# Mutating a nanobody against a DUF1871 protein

The target is a DUF1871 domain-containing protein from Planctomycetaceae.

Target sequence: MKLNIENRKYEFVLRSLHERWDPIGIYSEDAPYDEYARYASGVIKLLELGSQVNEIYDYLFSVETLSIGLKGDPKRTLEFAEWIKDSYSDEFK

Starting nanobody, numbered sequentially along the chain: QVQLQESGGGLVQPGGSLRLSCTASESVIRIYLMGWYRQISGKERELVARIFTGSGRPDYSDSVKGRFTITRDNTKNTVYLQMNSLKRGDTAVYYCNALVETPDEIELIWGQGTQVTVSS

Co-folded model of the target and the binder:
Amino acid sequence: MKLNIENRKYEFVLRSLHERWDPIGIYSEDAPYDEYARYASGVIKLLELGSQVNEIYDYLFSVETLSIGLKGDPKRTLEFAEWIKDSYSDEFK
Amino acid sequence: QVQLQESGGGLVQPGGSLRLSCTASESVIRIYLMGWYRQISGKERELVARIFTGSGRPDYSDSVKGRFTITRDNTKNTVYLQMNSLKRGDTAVYYCNALVETPDEIELIWGQGTQVTVSS
Repeated sequence: MKLNIENRKYEFVLRSLHERWDPIGIYSEDAPYDEYARYASGVIKLLELGSQVNEIYDYLFSVETLSIGLKGDPKRTLEFAEWIKDSYSDEFK
Repeated sequence: QVQLQESGGGLVQPGGSLRLSCTASESVIRIYLMGWYRQISGKERELVARIFTGSGRPDYSDSVKGRFTITRDNTKNTVYLQMNSLKRGDTAVYYCNALVETPDEIELIWGQGTQVTVSS
């Protein structure tokens, strides 16, 4: 149903942010998925708009540098943006 | 809640210029990006231009590159679209959008749209 698929989309992106991006370096298998939770909706909204990799990258880099306050890692963040765009499309196609 | 105020649309002759503006309300914690989309009658809404708060880097669709310029005024939460060398094919409703952070969530919000008509 709509609510079920939207929960699955949220959980997929939430897990991906923690397991594959994790710019703070806090992920462990037993850790809750709460550190990046507020940013997952932004990723989903950009993906649902058909946004390009560079748009997803620029959002995540803004989160990394402005919201979280890190110096930023352009290579890691671009690689994740590429990965999440492909993987989200494959998962919810 | 966060709202976008658009202005600057209207009727212009081919080759003319218009400047659109879009201002986000003061209630936003953070704006991640602002952009302009347009809907040409009978077609889907398409990206025109966007600008990112972090880098300040503009991005344009191929159809407007070299003719349109997006700029941002950080002090007013405002983005502008300078549209030069307008063509009949630019006739559309132009929508501002923004990806914004509120205390509860990150939202993609849209303006109500402003009509741009290029006609002699």

All structures and binding effects here are computed predictions, not measurements.

## Round 1: G54R

The binder's G54, in CDR2, only grazes the target's S62. Would you expect G54R to help this binder engage the target?

No, predicted engagement seems unaffected. The arginine rests against the target's F61, and the binder's I106 gains contact with the target's G42, but apparently neither adds much. The starting design remains the current lead.

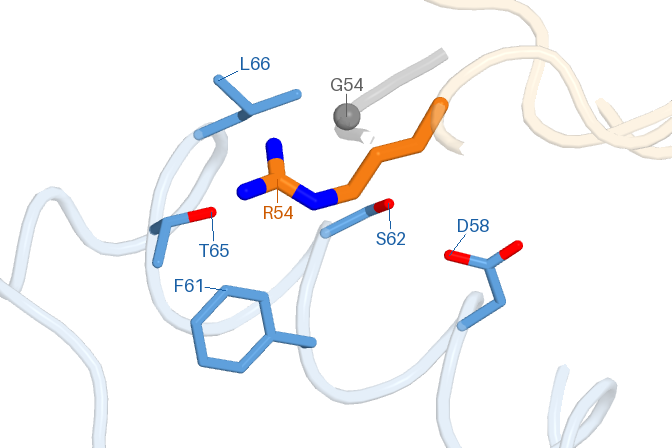
G54R near the target's D58, F61 and S62, with the old side chain gray, the new one orange and target residues blue. Dashes in these pictures mark polar contacts in a single prediction; the discussion ignores those that don't recur across predictions.

## Round 2: D104Y

The binder's D104, in CDR3, has no lasting contact with the target. What is the expected binding outcome of D104Y?

Probably unchanged binding, so the mutation is dropped. Although the binder's I106 again picks up the target's G42, the tyrosine finds no steady partner, which may explain why trading a charge for a ring matters so little.

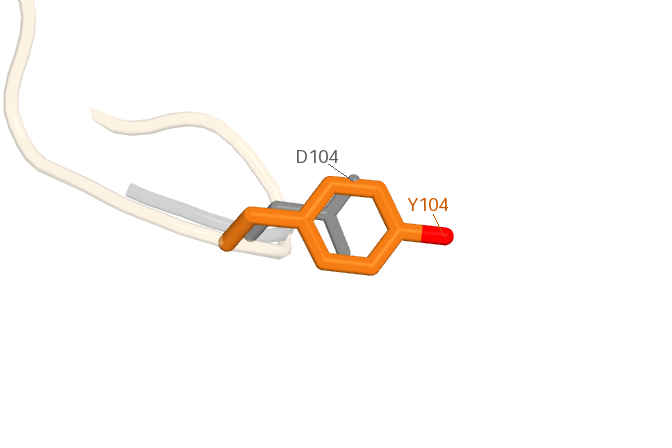
D104Y, with no target residue close enough to draw.

## Round 3: R57N

The binder's R57, in CDR2, forms a salt bridge with the target's D58. What does R57N do to affinity?

The prediction leaves it about where it was, and the current lead stays. Asparagine loses the bridge and makes no steady contact in its place. Exposed charge pairs often contribute little because water competes for both partners, and this may be such a pair.

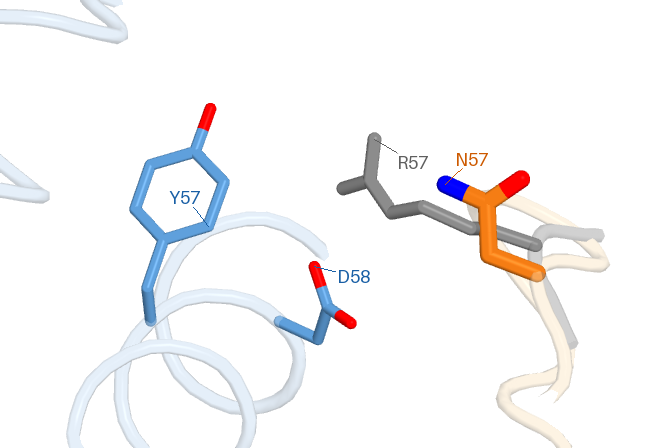
R57N near the target's Y57 and D58.

## Round 4: I106V

The binder's I106, in CDR3, lies against the target's Y39 and Y59 and hydrogen-bonds through its backbone to S41. Is I106V likely to be harmful to binding?

No, it is predicted to be beneficial, and this design becomes the current lead. Valine keeps those contacts, touches the target's G42 and adds a backbone-to-backbone hydrogen bond with R38. Elsewhere, the binder's R30 bonds to the backbone of the target's L66, and framework residue Y37 meets the target's L49. Being one carbon smaller, valine may let the loop settle closer while staying hydrophobic.

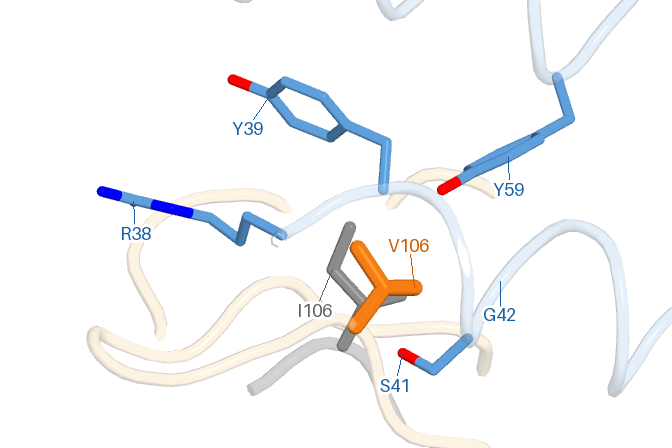
I106V among the target's R38, Y39, S41, G42 and Y59.

## Round 5: R57S

In the current lead, the binder's R57 still pairs with the target's D58. Does R57S hurt binding?

No, modelled binding is essentially unchanged, and arginine stays. Serine, like asparagine, makes no steady target contact, which strengthens the inference that this salt bridge is dispensable.

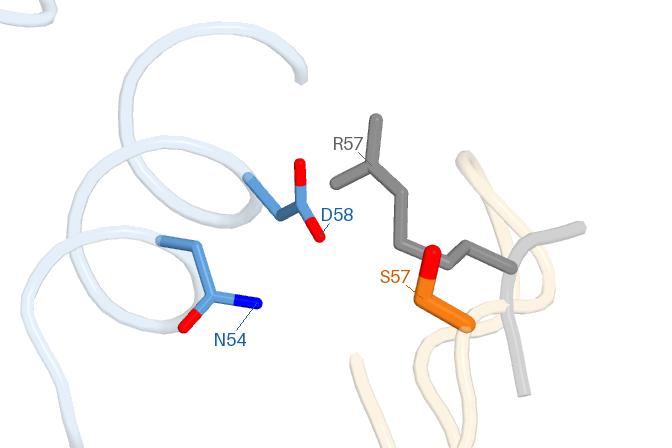
R57S near the target's N54 and D58.

## Round 6: R57Y/L108Q

Now the binder's R57, partner of the target's D58, changes along with its CDR3 residue L108, which sits against the target's K45 and L49. Is R57Y/L108Q good or bad for binding?

Very bad, by prediction: no reliable bound arrangement emerges, and both mutations are discarded. Since position 57 has tolerated two replacements, suspicion falls on placing polar glutamine against a greasy patch. The bulky tyrosine could also contribute, however, and this round cannot separate them.

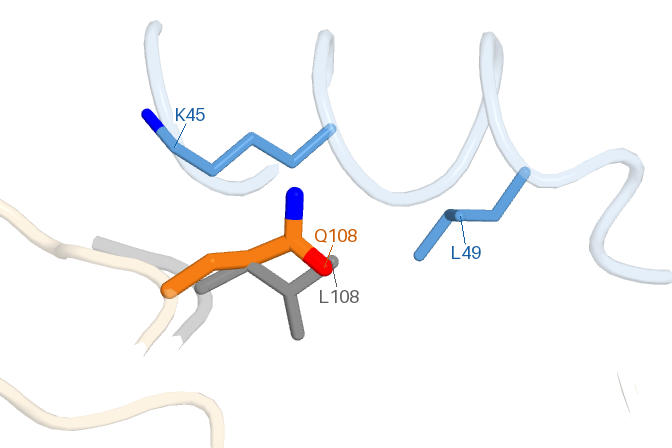
L108Q beside the target's K45 and L49.

## Round 7: Y32Q

The binder's Y32, in CDR1, nestles against the target's Y59, S62 and V63 and hydrogen-bonds to S67. Would you expect Y32Q to help engagement?

No, it should hinder engagement severely, so tyrosine stays. The variant cannot be placed on the target with confidence. Glutamine can form hydrogen bonds, but probably cannot reproduce a flat ring that covers this surface while holding a hydroxyl at the right distance.

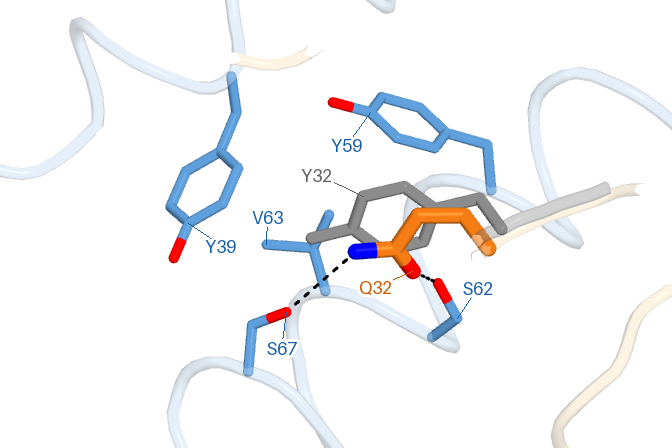
Y32Q near the target's Y59, S62, V63 and S67.

## Round 8: E101S

The binder's E101, in CDR3, lies along the target's R38, forms a salt bridge with it and hydrogen-bonds to S67. What is the expected outcome of E101S?

Probably greatly diminished binding, with no convincing complex, so the current lead stands. Serine is short and uncharged, and presumably cannot link these two target residues. Unlike the bridge at binder position 57, this one comes with packing and a further hydrogen bond.

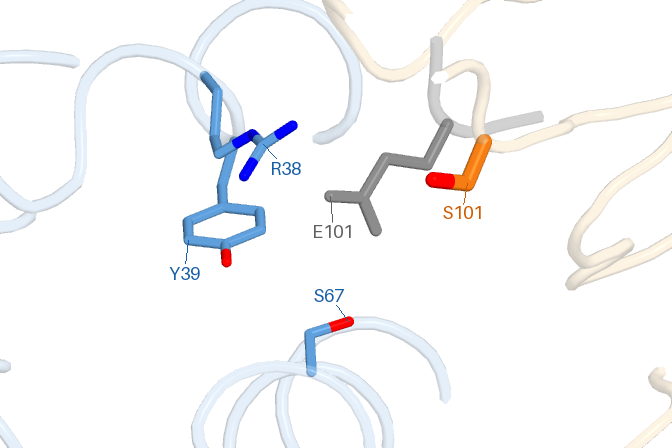
E101S near the target's R38, Y39 and S67.

## Round 9: R50L/L99W

The binder's R50, in CDR2, makes a salt bridge with the target's E55, while its L99, in CDR3, fits against the target's K45, L46 and Y59. What does R50L/L99W do to affinity?

It sharply reduces predicted affinity, leaving the binding geometry unresolved, and neither mutation is kept. Leucine cannot pair with an acid, and tryptophan may overfill the space that L99 occupies. Either change, or both, could be responsible.

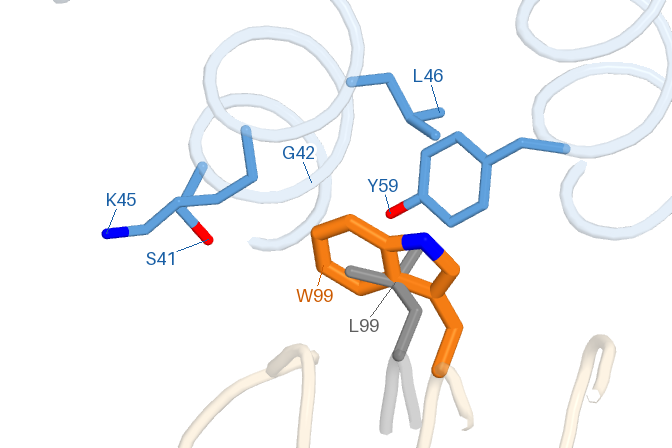
L99W among the target's G42, K45, L46 and Y59.

## Round 10: E101T

Return to the binder's E101, which links the target's R38 and S67. Is E101T likely to be harmful?

Yes, the prediction is that it is very harmful, and glutamate is retained. Again there is no trustworthy complex. Threonine shares serine's short reach and lack of charge, so the position seems to need length, negative charge or both.

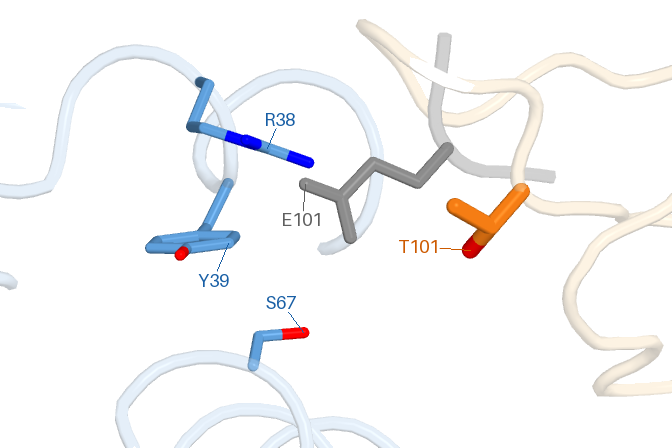
E101T near the target's R38, Y39 and S67.

## Round 11: F52K

The binder's F52, in CDR2, leans on the target's E55, D58 and Y59. Does F52K hurt binding?

Yes, it hurts modelled binding badly, and the mutation is rejected. You might expect lysine to suit two neighboring acids, yet no dependable binding mode appears. Perhaps its long, charged side chain fits poorly so near the binder's own R50 and R57.

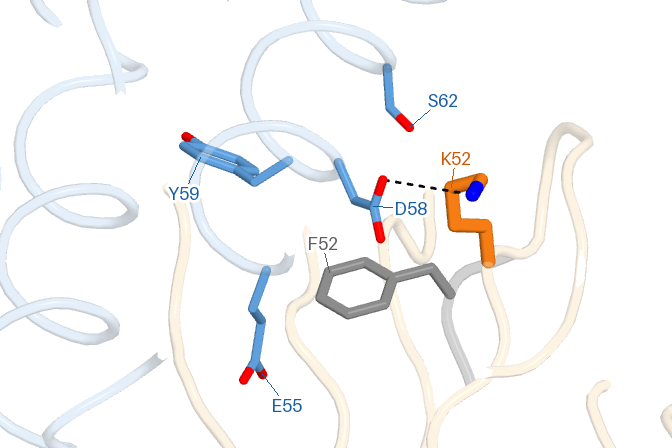
F52K near the target's E55, D58 and Y59.

## Round 12: L99Y

This time the binder's L99, lodged against the target's K45, L46 and Y59, changes alone. Good or bad for binding: L99Y?

Decidedly bad in the prediction, which cannot settle on a bound position, so leucine stays. A rigid ring with a polar tip probably mismatches a space that suits a branched aliphatic side chain. This also suggests that tryptophan alone could have accounted for round 9.

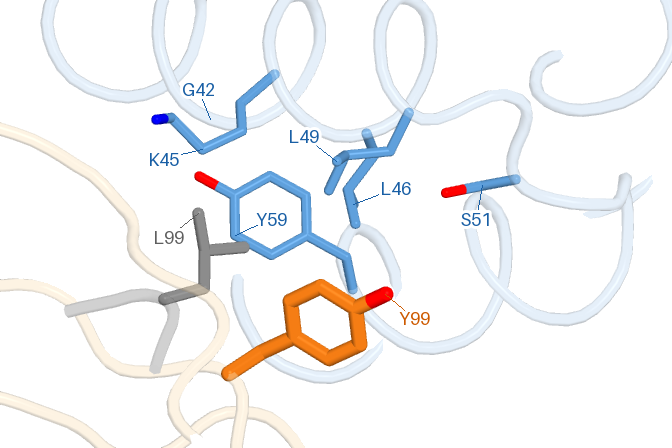
L99Y among the target's G42, K45, L46 and Y59.

## Round 13: F52T

The binder's F52 still lies against the target's E55, D58 and Y59. Would you expect F52T to help engagement?

Yes, it should help a great deal, and this design becomes the current lead. Threonine gives up the target's Y59 but keeps touching E55 and D58, and now hydrogen-bonds to D58. The binder's R50 gains a bond to the backbone of the target's L49, its L99 reaches the target's G42, and its T102 backbone bonds to the target's R38. The binder's R57 loses its salt bridge.

A compact hydrogen-bond donor seems to suit this acidic spot better than a large ring or a long cation, perhaps letting the whole interface seat more closely.

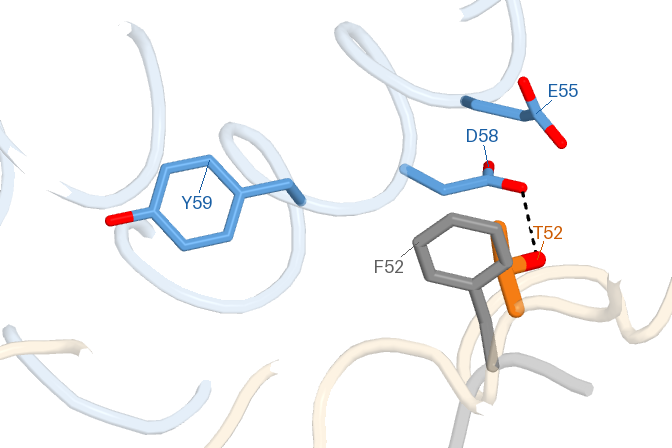
F52T beside the target's E55, D58 and Y59.

## Round 14: L99A

The binder's L99 now touches the target's G42, K45, L46 and Y59. What is the expected binding outcome of L99A?

Probably much weaker binding, with no credible placement on the target, so the current lead is unchanged. Alanine likely leaves a hollow where leucine buries hydrophobic surface. With both smaller and larger residues faring poorly, a close fit seems necessary.

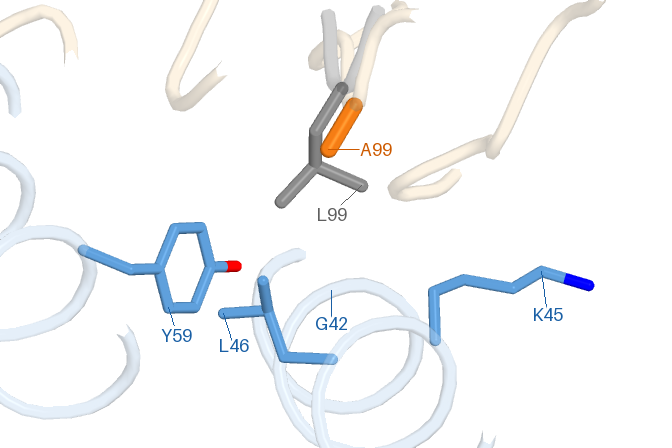
L99A laid onto the earlier design's pose, near the target's G42, K45, L46 and Y59.

## Round 15: Y32W/L99T

The binder's Y32 covers the target's Y59, S62 and V63 and bonds to S67, while its L99 meets the target's G42, K45, L46 and Y59. What does Y32W/L99T do to affinity?

It reduces computed affinity drastically, and the pair is set aside. The bound arrangement is again uncertain. Tryptophan lacks tyrosine's hydroxyl, and threonine is smaller and more polar than leucine. Given how sensitive position 99 is, we cannot tell whether Y32W alone would be tolerated.

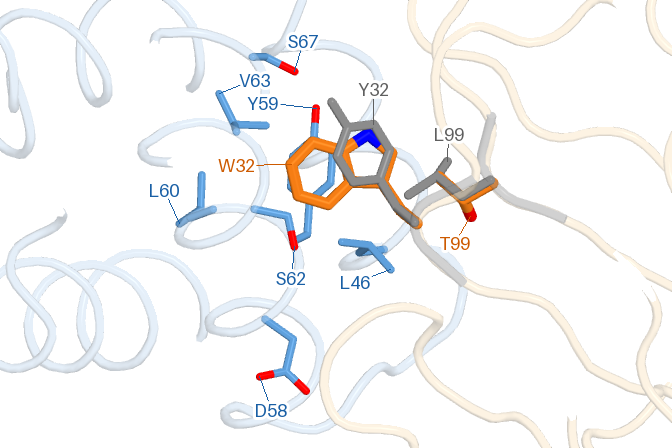
Y32W/L99T laid onto the earlier design's pose, near the target's L46, Y59, S62, V63 and S67.

## Round 16: L108A

The binder's L108 rests on the target's K45 and L49. Is L108A likely to be harmful?

Yes, a large loss of binding is predicted, so leucine is kept. Alanine still touches the target's K45 but no longer reaches L49. That missing hydrophobic contact is the likely cause, which supports our suspicion of L108Q in round 6.

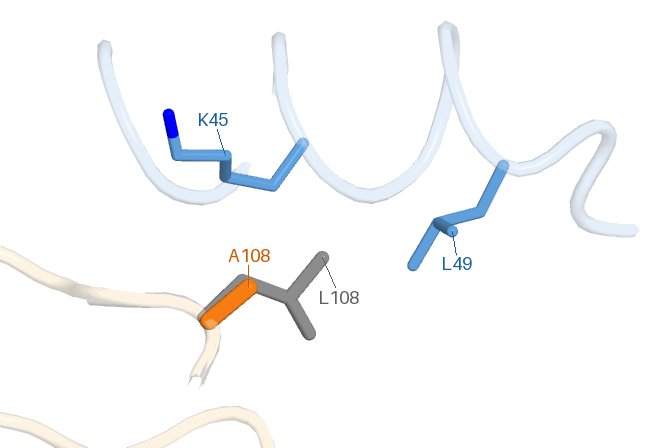
L108A beside the target's K45 and L49.

## Round 17: G54R/E107D

The binder's G54 just brushes the target's S62, and its E107, in CDR3, has no stable target contact. Does G54R/E107D hurt binding?

No, it is predicted to help, and both mutations enter the current lead. The new R54 lies against the target's D58 and F61 and forms a salt bridge with D58. The binder's D107 only skims the target's K45, and its L99 loses contact with the target's G42.

G54R made little difference in round 1, where it formed no such bridge. Perhaps D58 is more available now that the binder's R57 has let go. Still, neither mutation is tested alone on this background, so the credit belongs to the pair.

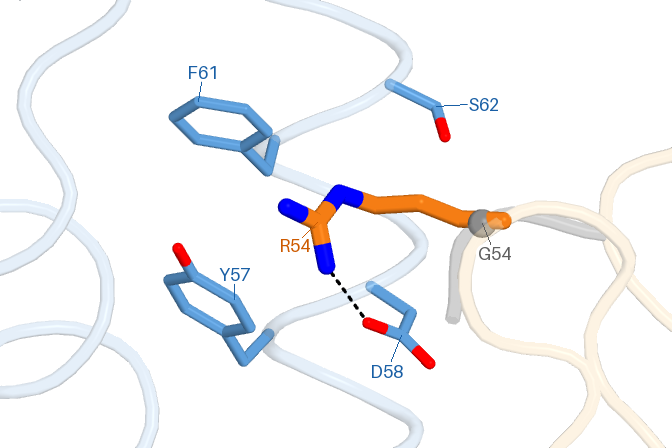
G54R near the target's Y57, D58, F61 and S62.

## The resulting design

The best design overall carries F52T/G54R/I106V/E107D. It is predicted to bind far better than the start, with a confidently modelled interface.

Final sequence: QVQLQESGGGLVQPGGSLRLSCTASESVIRIYLMGWYRQISGKERELVARITTRSGRPDYSDSVKGRFTITRDNTKNTVYLQMNSLKRGDTAVYYCNALVETPDEVDLIWGQGTQVTVSS

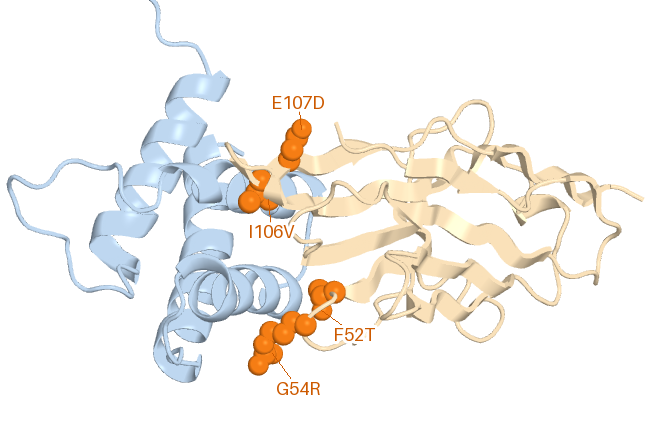
The final complex, with the target pale blue, the binder pale orange and side chains that differ from the start as orange spheres.

## What does this target want from a binder?

The predictions favor closely fitted hydrophobic side chains in CDR3: leucine at binder position 99 against the target's K45, L46 and Y59, and leucine at 108 over K45 and L49. Valine is preferred to isoleucine at 106, where the backbone bonds to the target's R38 and S41.

They also favor tyrosine at binder position 32, covering the target's Y59, S62 and V63 and bonding to S67, and glutamate at 101, linking R38 and S67. The target's acidic E55 and D58 suit a small hydrogen-bond donor, threonine, at binder position 52. Arginines at 50 and 54 pair with those acids in the final model, though their individual worth there is unresolved.

Binder positions 57 and 104 appear more forgiving. The predictions argue against enlarging or shrinking L99, trimming L108, replacing Y32 with glutamine or E101 with a short neutral residue, and putting lysine at 52 merely because acids are nearby.